Interface mutations in a nanobody designed against PilH

The starting design was a 124-residue nanobody that laid a long loop along a strand of the bacterial twitching motility response regulator PilH and reached the helices on either side. All structures were computed, so every binding effect described here is a prediction and not a measurement.

Target sequence: MAKVLVVDDSPTELHVLTQYLHSAGHQTLTASDGQEGLETAKSEKPDLILMDVVMPGLNGFQATRKISRDPETRHIPVVMITTKDQETDREWGLRQGARAYLVKPVTEDQLLGVVAEVLG

Starting design: QVQLVESGGGLVQPGGSLRLSCAASGFTFSKYAMNWVRQPPGKGLEWVSAINSDGSSAYYADSVEGRFTIIRDNDKKMVYLQMTSLKTEDTAVYYCARVRGSGGYTFFYPKTPEGQGTQVTVSS

Predicted structure:
């Protein structure tokens, strides 16, 4: 059981991912853009961040980089969730500090499995 | 049983070089991309480098790019980290780790390393 921050600019995606996490007994926080995600990570100190990549303004790669470079948040594992499925996208996610990378569409079992594995 | 055994660490002066080794067993080594991660004193894990399963592509954290080289030998089931131009901020316990995943996900490295690690201390 953990506190999970979900960052996605899609209300539908936030709802789906939150429902999956709640089904496993996790608490959730939501943010609708990358900047809000950064601020929430600092203030609420979640155990894990699920980060959508494709967002207007500060995208998920940029947000992950800022999280991983900030002493206040760099301990928080980031799992990226995105439609981008090329190997170069995954490599770029790793270089920005992501712990894991999920390609949409994501099933409940995939999400919960990755969350469990990252939290260890 | 998966085993990863790191070695080759030691005390070096700034500007010095070391080569770390990781011996793998208990899994089909050639099927997995591999990482080096490190834990500086009093801090969490940070990613250092990765190499794909056949060794054709290697990736580096910004802080080590140009100074470290990751190499693998699938016949010997070994992964290495050649470190040069070492800095005091490179001081850490170094671990190798498997990249895991199937289908639509990739898990780059675990929160708890599988091996014991090898200590690198860079000190004047």
């Amino acid at each position: 059981m953990a506190k999970v921050l979900v960052v996605d600019d899609s209300p539908t995606e936030l709802h789906v991912l939150t429902q999956y996490l709640h089904s496993a007994g996790h608490q959730t926080l939501t943010a609708s853009d990358g900047q809000e995600g950064l601020e929430t990570a600092k203030s609420e100190k979640p155990d894990l961040i699920l980060m959508d990549v494709v967002m207007p303004g500060l995208n998920g790669f940029q947000a992950t980089r800022k999280i991983s470079r900030d002493p206040e948040t760099r301990h928080i594992p980031v799992v990226m969730i995105t439609t981008k499925d090329q190997e170069t996208d995954r490599e770029w996610g790793l270089r920005q500090g992501a712990r894991a990378y999920l390609v949409k569409p994501v099933t409940e079992d995939q999400l919960l499995g990755v969350v469990a594995e990252v939290l260890g | 049983q998966v085993q990863l055994v790191e070695s080759g660490g030691g005390l070096v002066q700034p500007g010095g070089s070391l080569r770390l080794s990781c011996a793998a067993s208990g899994f089909t080594f050639s099927k997995y991309a591999m990482n080096w991660v490190r834990q500086p004193p009093g801090k969490g894990l940070e990613w250092v480098s990765a190499i794909n399963s056949d060794g054709s592509s290697a990736y580096y954290a910004d802080s080590v790019e140009g100074r470290f080289t990751i190499i693998r030998d699938n016949d010997k089931k070994m992964v290495y980290l050649q470190m040069t131009s070492l800095k005091t901020e490179d001081t850490a316990v170094y671990y190798c780790a498997r990249v895991r995943g199937s289908g639509g996900y990739t898990f780059f490295y675990p929160k708890t390393p599988e091996g014991q690690g090898t200590q690198v201390t860079v000190s004047s």

Residues were numbered sequentially along each chain, without an antibody scheme. Binder G104, T106 and F108 formed backbone hydrogen bonds with target V103, Y101 and R99, respectively, while binder Y105, F107, F108 and Y109 supplied side-chain packing. Binder W47 rested against target L94 and R95. Binder D62 and E65 formed salt bridges with target arginines, and binder R100 paired with target E117. Each variant was made from the template, the best design up to that point.

In the G101R variant, predicted recognition of PilH was essentially intact. The loop glycine had no steady contact, whereas arginine formed a salt bridge with target E87. It also approached the like-charged target R90, and binder G104 lost its bond to target V103, so gains and costs may have cancelled. The template was kept.

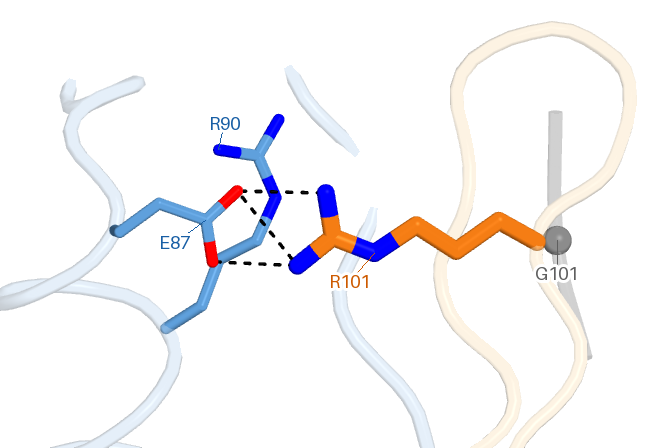
G101R beside target E87 and R90, with the old residue in gray, the new side chain in orange and target residues in blue. Throughout, dashed lines are the polar contacts of just the one model drawn; the text follows the consensus of the predictions, so the two can differ.

G104N made the nanobody bind about as well in the prediction and was not retained. Asparagine kept the glycine's backbone bond to target V103, packed against that residue, and added hydrogen bonds to target Q110 and the backbones of V103 and P105. These extra contacts brought no evident benefit.

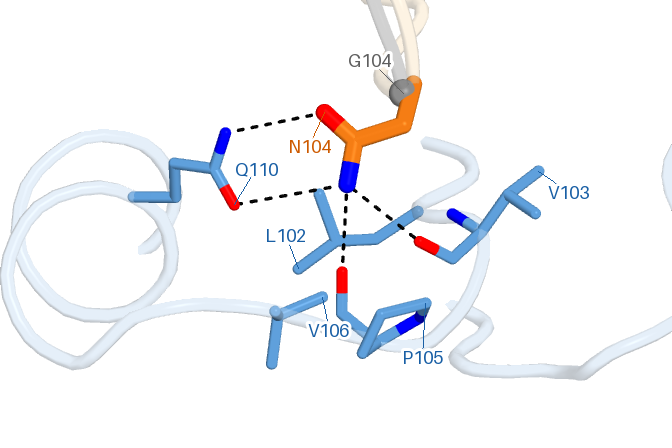
G104N with target L102, V103, P105, V106 and Q110.

With Y59L and F107M together, the modelled interaction was largely unaffected. In CDR2, leucine still touched target E91 but lacked the tyrosine's hydrogen bond to it. Methionine preserved the phenylalanine's packing against target E117 and V118 and added A100, while binder T106 lost a hydrogen bond to target R90. Neither mutation was carried forward.

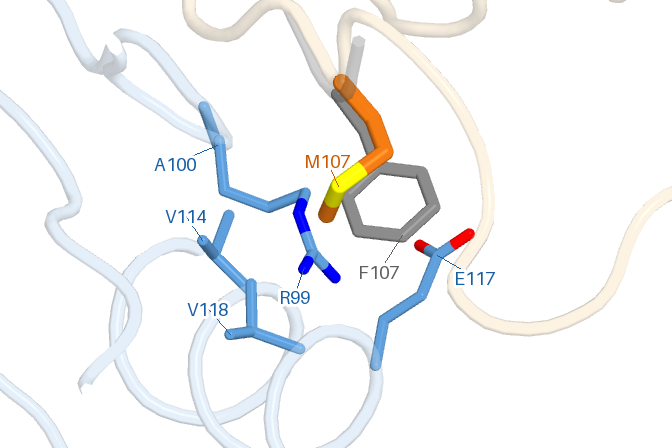
F107M with target R99, A100, V114, E117 and V118.

With F108A present, the binder's hold was predicted to loosen greatly. The phenylalanine had nestled among target R90, L94, A98, R99, A100 and Y101, between a helix and the strand. The variant could not be placed reliably, plausibly because a methyl group left that site mostly empty.

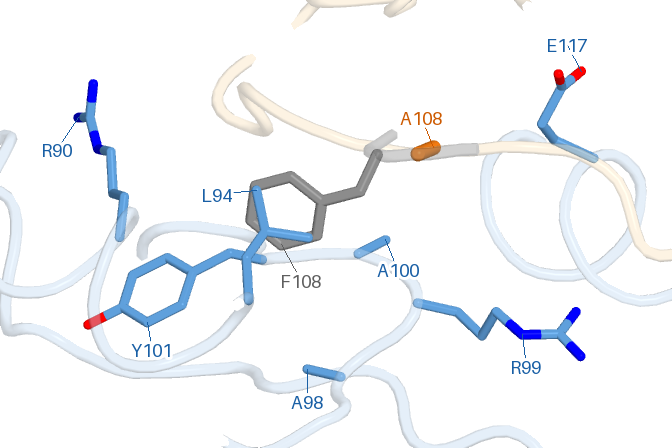
F108A with target R90, L94 and A98 through Y101.

In the F107L and Y109R variant, computed recognition was far poorer. The original rings had contacted target E117 and V118, and L94 and R99, respectively, and no dependable complex emerged without them. An arginine near target R99 might have been repelled, but the two mutations' effects could not be separated.

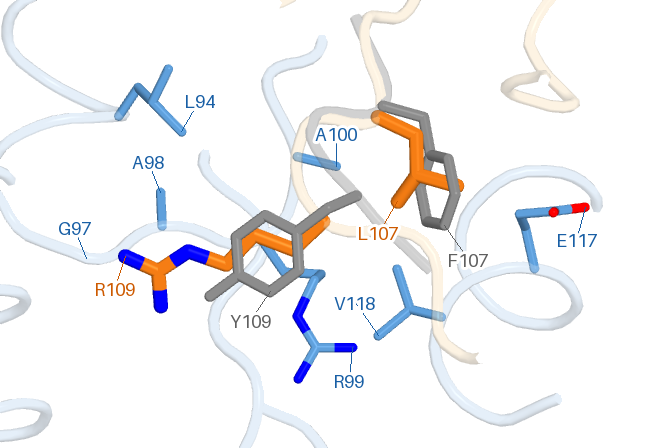
F107L and Y109R with target L94, R99, E117 and V118.

F108H made predicted binding far worse, and the binder's position was uncertain. Histidine retained a ring, but a smaller and more polar one, which probably suited the nonpolar surface around target L94 and A100 poorly.

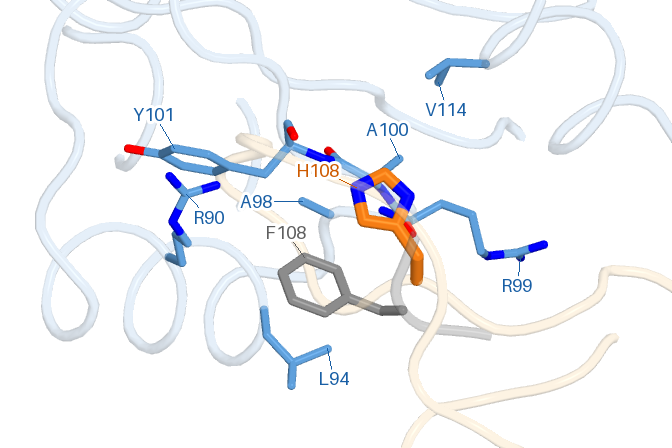
F108H laid onto the template's pose, with target R90, L94 and A98 through Y101.

The modelled interaction between PilH and the F107Y variant suffered severely, and no trustworthy arrangement was found. Tyrosine added only a hydroxyl to the ring that had lain against target E117 and V118, suggesting that the site lacked room or a suitable partner for it. The starting design remained the template.

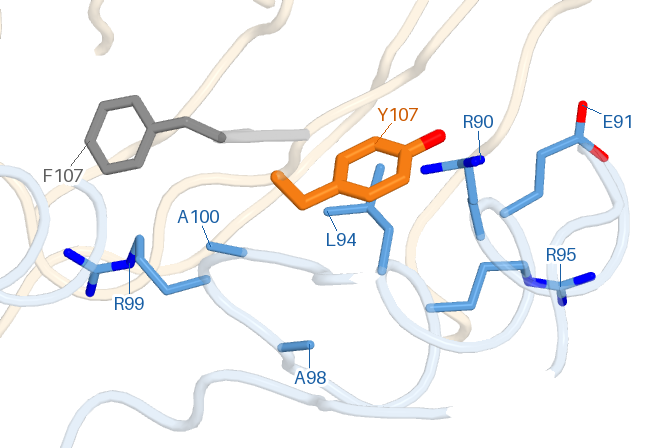
F107Y laid onto the template's pose, with target residues including L94, R99 and A100.

When G104N and Y105V were combined, the binder's hold was expected to tighten, and this variant became the template. Binder N104 again bonded to target V103, P105 and Q110. The tyrosine had packed against target L102 and V114, whereas valine only grazed Y101, Q110 and V114, and binder T106 lost its bond to target R90. Since G104N alone had been neutral, the smaller neighbor apparently mattered, either by itself or by letting the asparagine's bonds pay off.

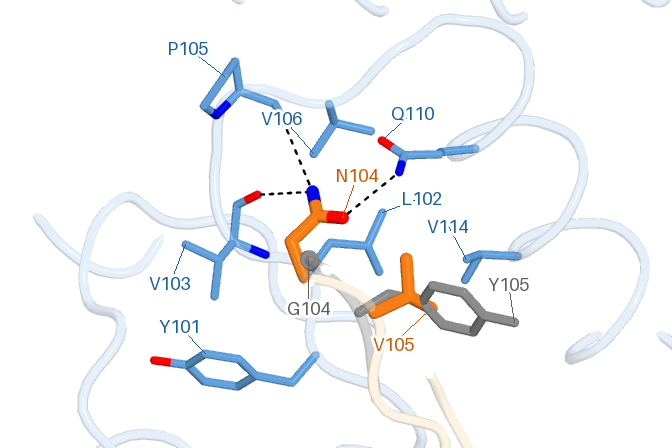
G104N and Y105V with target L102, V103, P105, Q110 and V114.

In the Y59N variant, predicted recognition was better, and the mutation joined the template. Tyrosine had packed against and hydrogen-bonded to target E91, while asparagine only brushed E91 and R95. Binder S57 gained a bond to target E91, so the shorter side chain may have let CDR2 settle more comfortably.

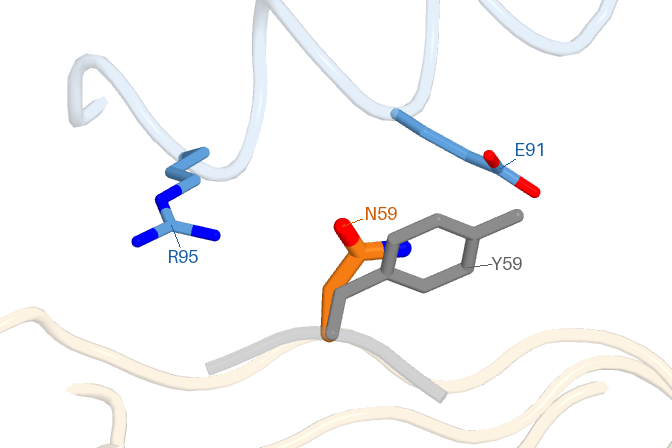
Y59N with target E91 and R95.

K111L made the nanobody bind far worse in the model and was not kept. The lysine, late in the long loop, had donated a hydrogen bond to the backbone of target L119 at a helix end, where exposed carbonyls generally favor positive groups. Leucine could only rest against L119, which may explain the loss. The hydrogen bond to target E91 also passed from binder S57 to N59.

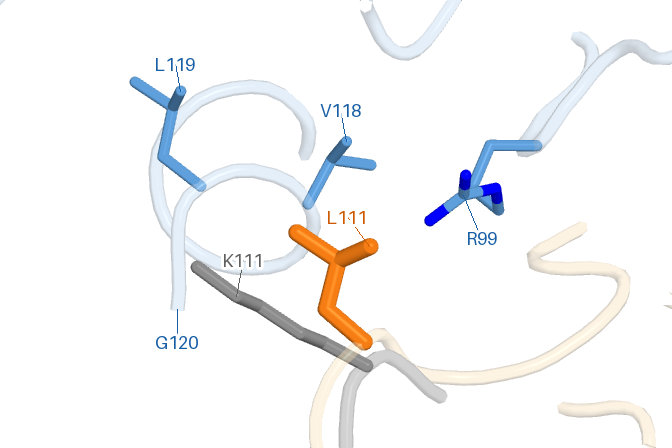
K111L with target R99, V118, L119 and G120.

With G101R on the updated template, the computed interaction benefited, and the mutation was carried forward. Arginine again replaced a glycine lacking steady contacts and paired with target E87, but now also packed against R90 despite their like charges. Binder V105 gained contact with target L102, and binder S57 lost its bond to target E91. This time the backbone bond to target V103 survived, perhaps explaining why a previously neutral mutation helped.

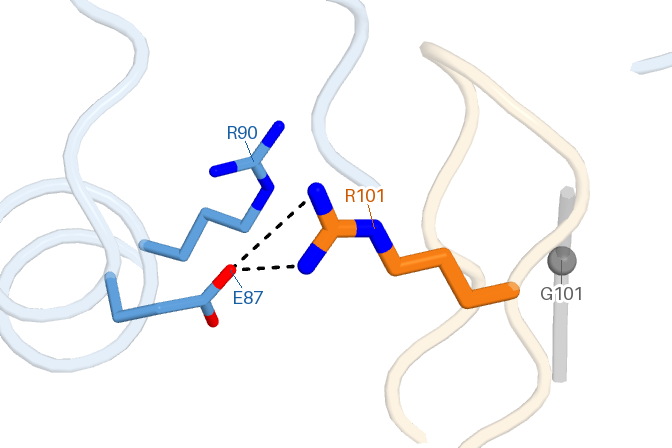
G101R with target E87 and R90.

Once T106L was present, the predicted hold loosened sharply. Leucine kept the threonine's backbone bond to target Y101 and added packing against R90, and binder P110 gained a bond to target R99. However, binder V105 and Y109 lost contact with target Q110 and L94, respectively. The compact, β-branched threonine may have better supported the loop's extended shape.

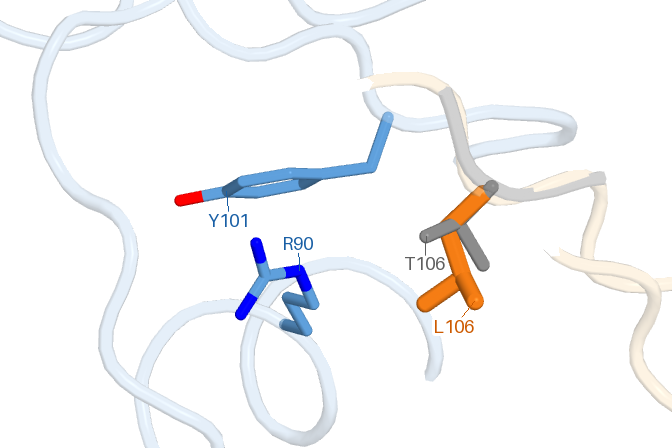
T106L with target R90 and Y101.

F107M alone made little difference to predicted binding, and the template stood. Methionine covered target V114, E117 and V118 as phenylalanine had, and also reached A100, consistent with a site that accepted a flexible nonpolar chain. Binder K111 gained packing against target L119, while binder V105 and Y109 drew away from target V114 and L94, respectively.

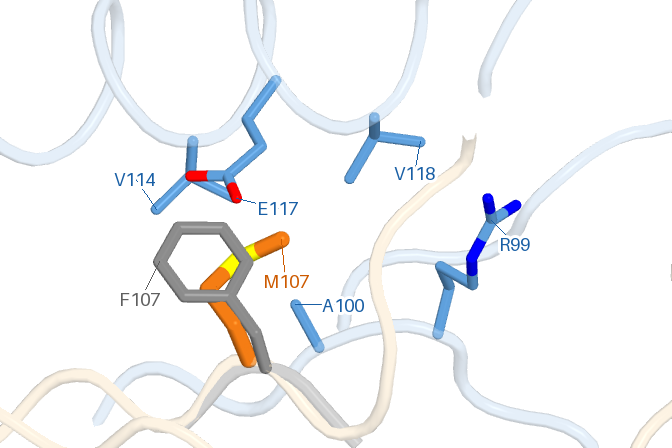
F107M with target R99, A100, V114, E117 and V118.

The modelled interaction with the A50P and N104D variant suffered heavily. In CDR2, proline pressed against target L94, which alanine had scarcely reached. Aspartate kept the backbone pairing and packing with target V103 but, lacking asparagine's amide donor, lost the additional bonds to V103, P105 and Q110. That loss was a plausible cause, although proline could also have strained the binder's backbone.

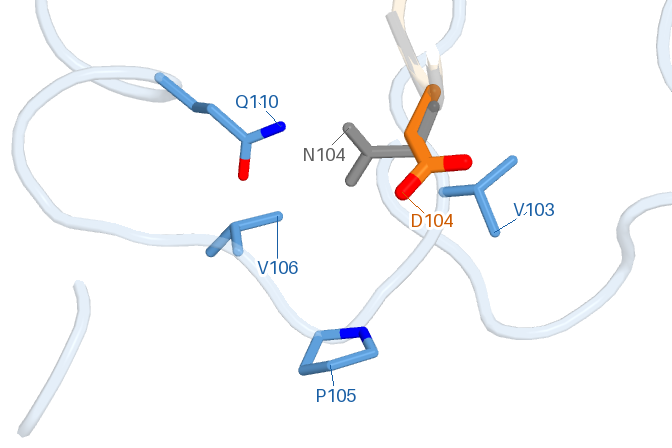
N104D with target V103, P105, V106 and Q110.

With F108A in the current template, the hold was predicted to loosen drastically. Alanine kept the backbone bond and packing with target R99 but none of the ring's other contacts. Binder W47 also left target L94 and R95, and binder E65 lost its salt bridge to target R95. New packing by binder F107 and K111 did not compensate, suggesting that the ring helped seat the wider interface.

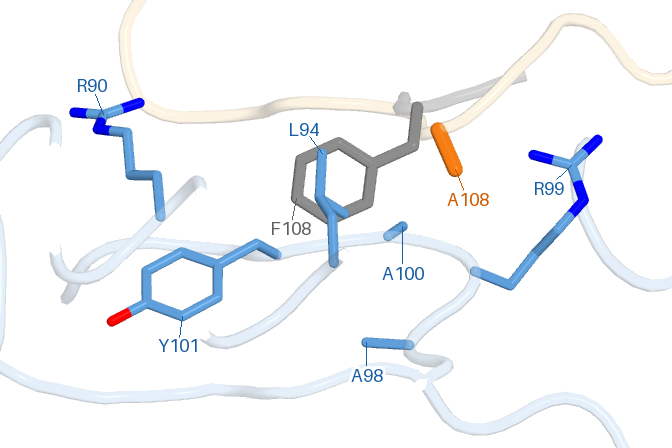
F108A with target R90, L94 and A98 through Y101.

The best design overall carried Y59N, G101R, G104N and Y105V. Its interface was modelled with confidence, and it was predicted to bind far better than the starting design.

Final design: QVQLVESGGGLVQPGGSLRLSCAASGFTFSKYAMNWVRQPPGKGLEWVSAINSDGSSANYADSVEGRFTIIRDNDKKMVYLQMTSLKTEDTAVYYCARVRRSGNVTFFYPKTPEGQGTQVTVSS

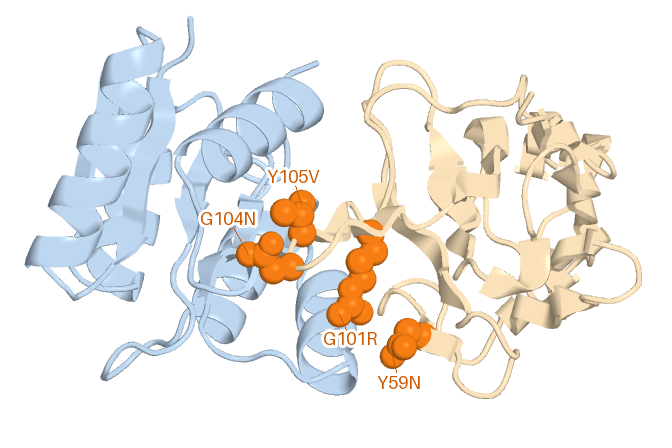
The final complex, with PilH in pale blue, the nanobody in pale orange and side chains differing from the start as orange spheres.

The predictions favored a binder loop whose backbone paired with target R99, Y101 and V103, anchored by phenylalanine at binder position 108. Around this anchor they favored phenylalanine or methionine at 107, threonine at 106, and asparagine at 104 together with valine at 105. At the edges they preferred binder R101 facing target E87 once that pair was in place, binder K111 reaching the backbone of target L119, and a small polar asparagine at binder position 59. Binder W47 and Y109 covered target L94, and binder D62, E65 and R100 supplied complementary charges, although none of these was varied alone. The predictions argued against alanine or histidine at binder position 108, tyrosine at 107, and leucine at 106 or 111, as well as the pairs F107L with Y109R and A50P with N104D.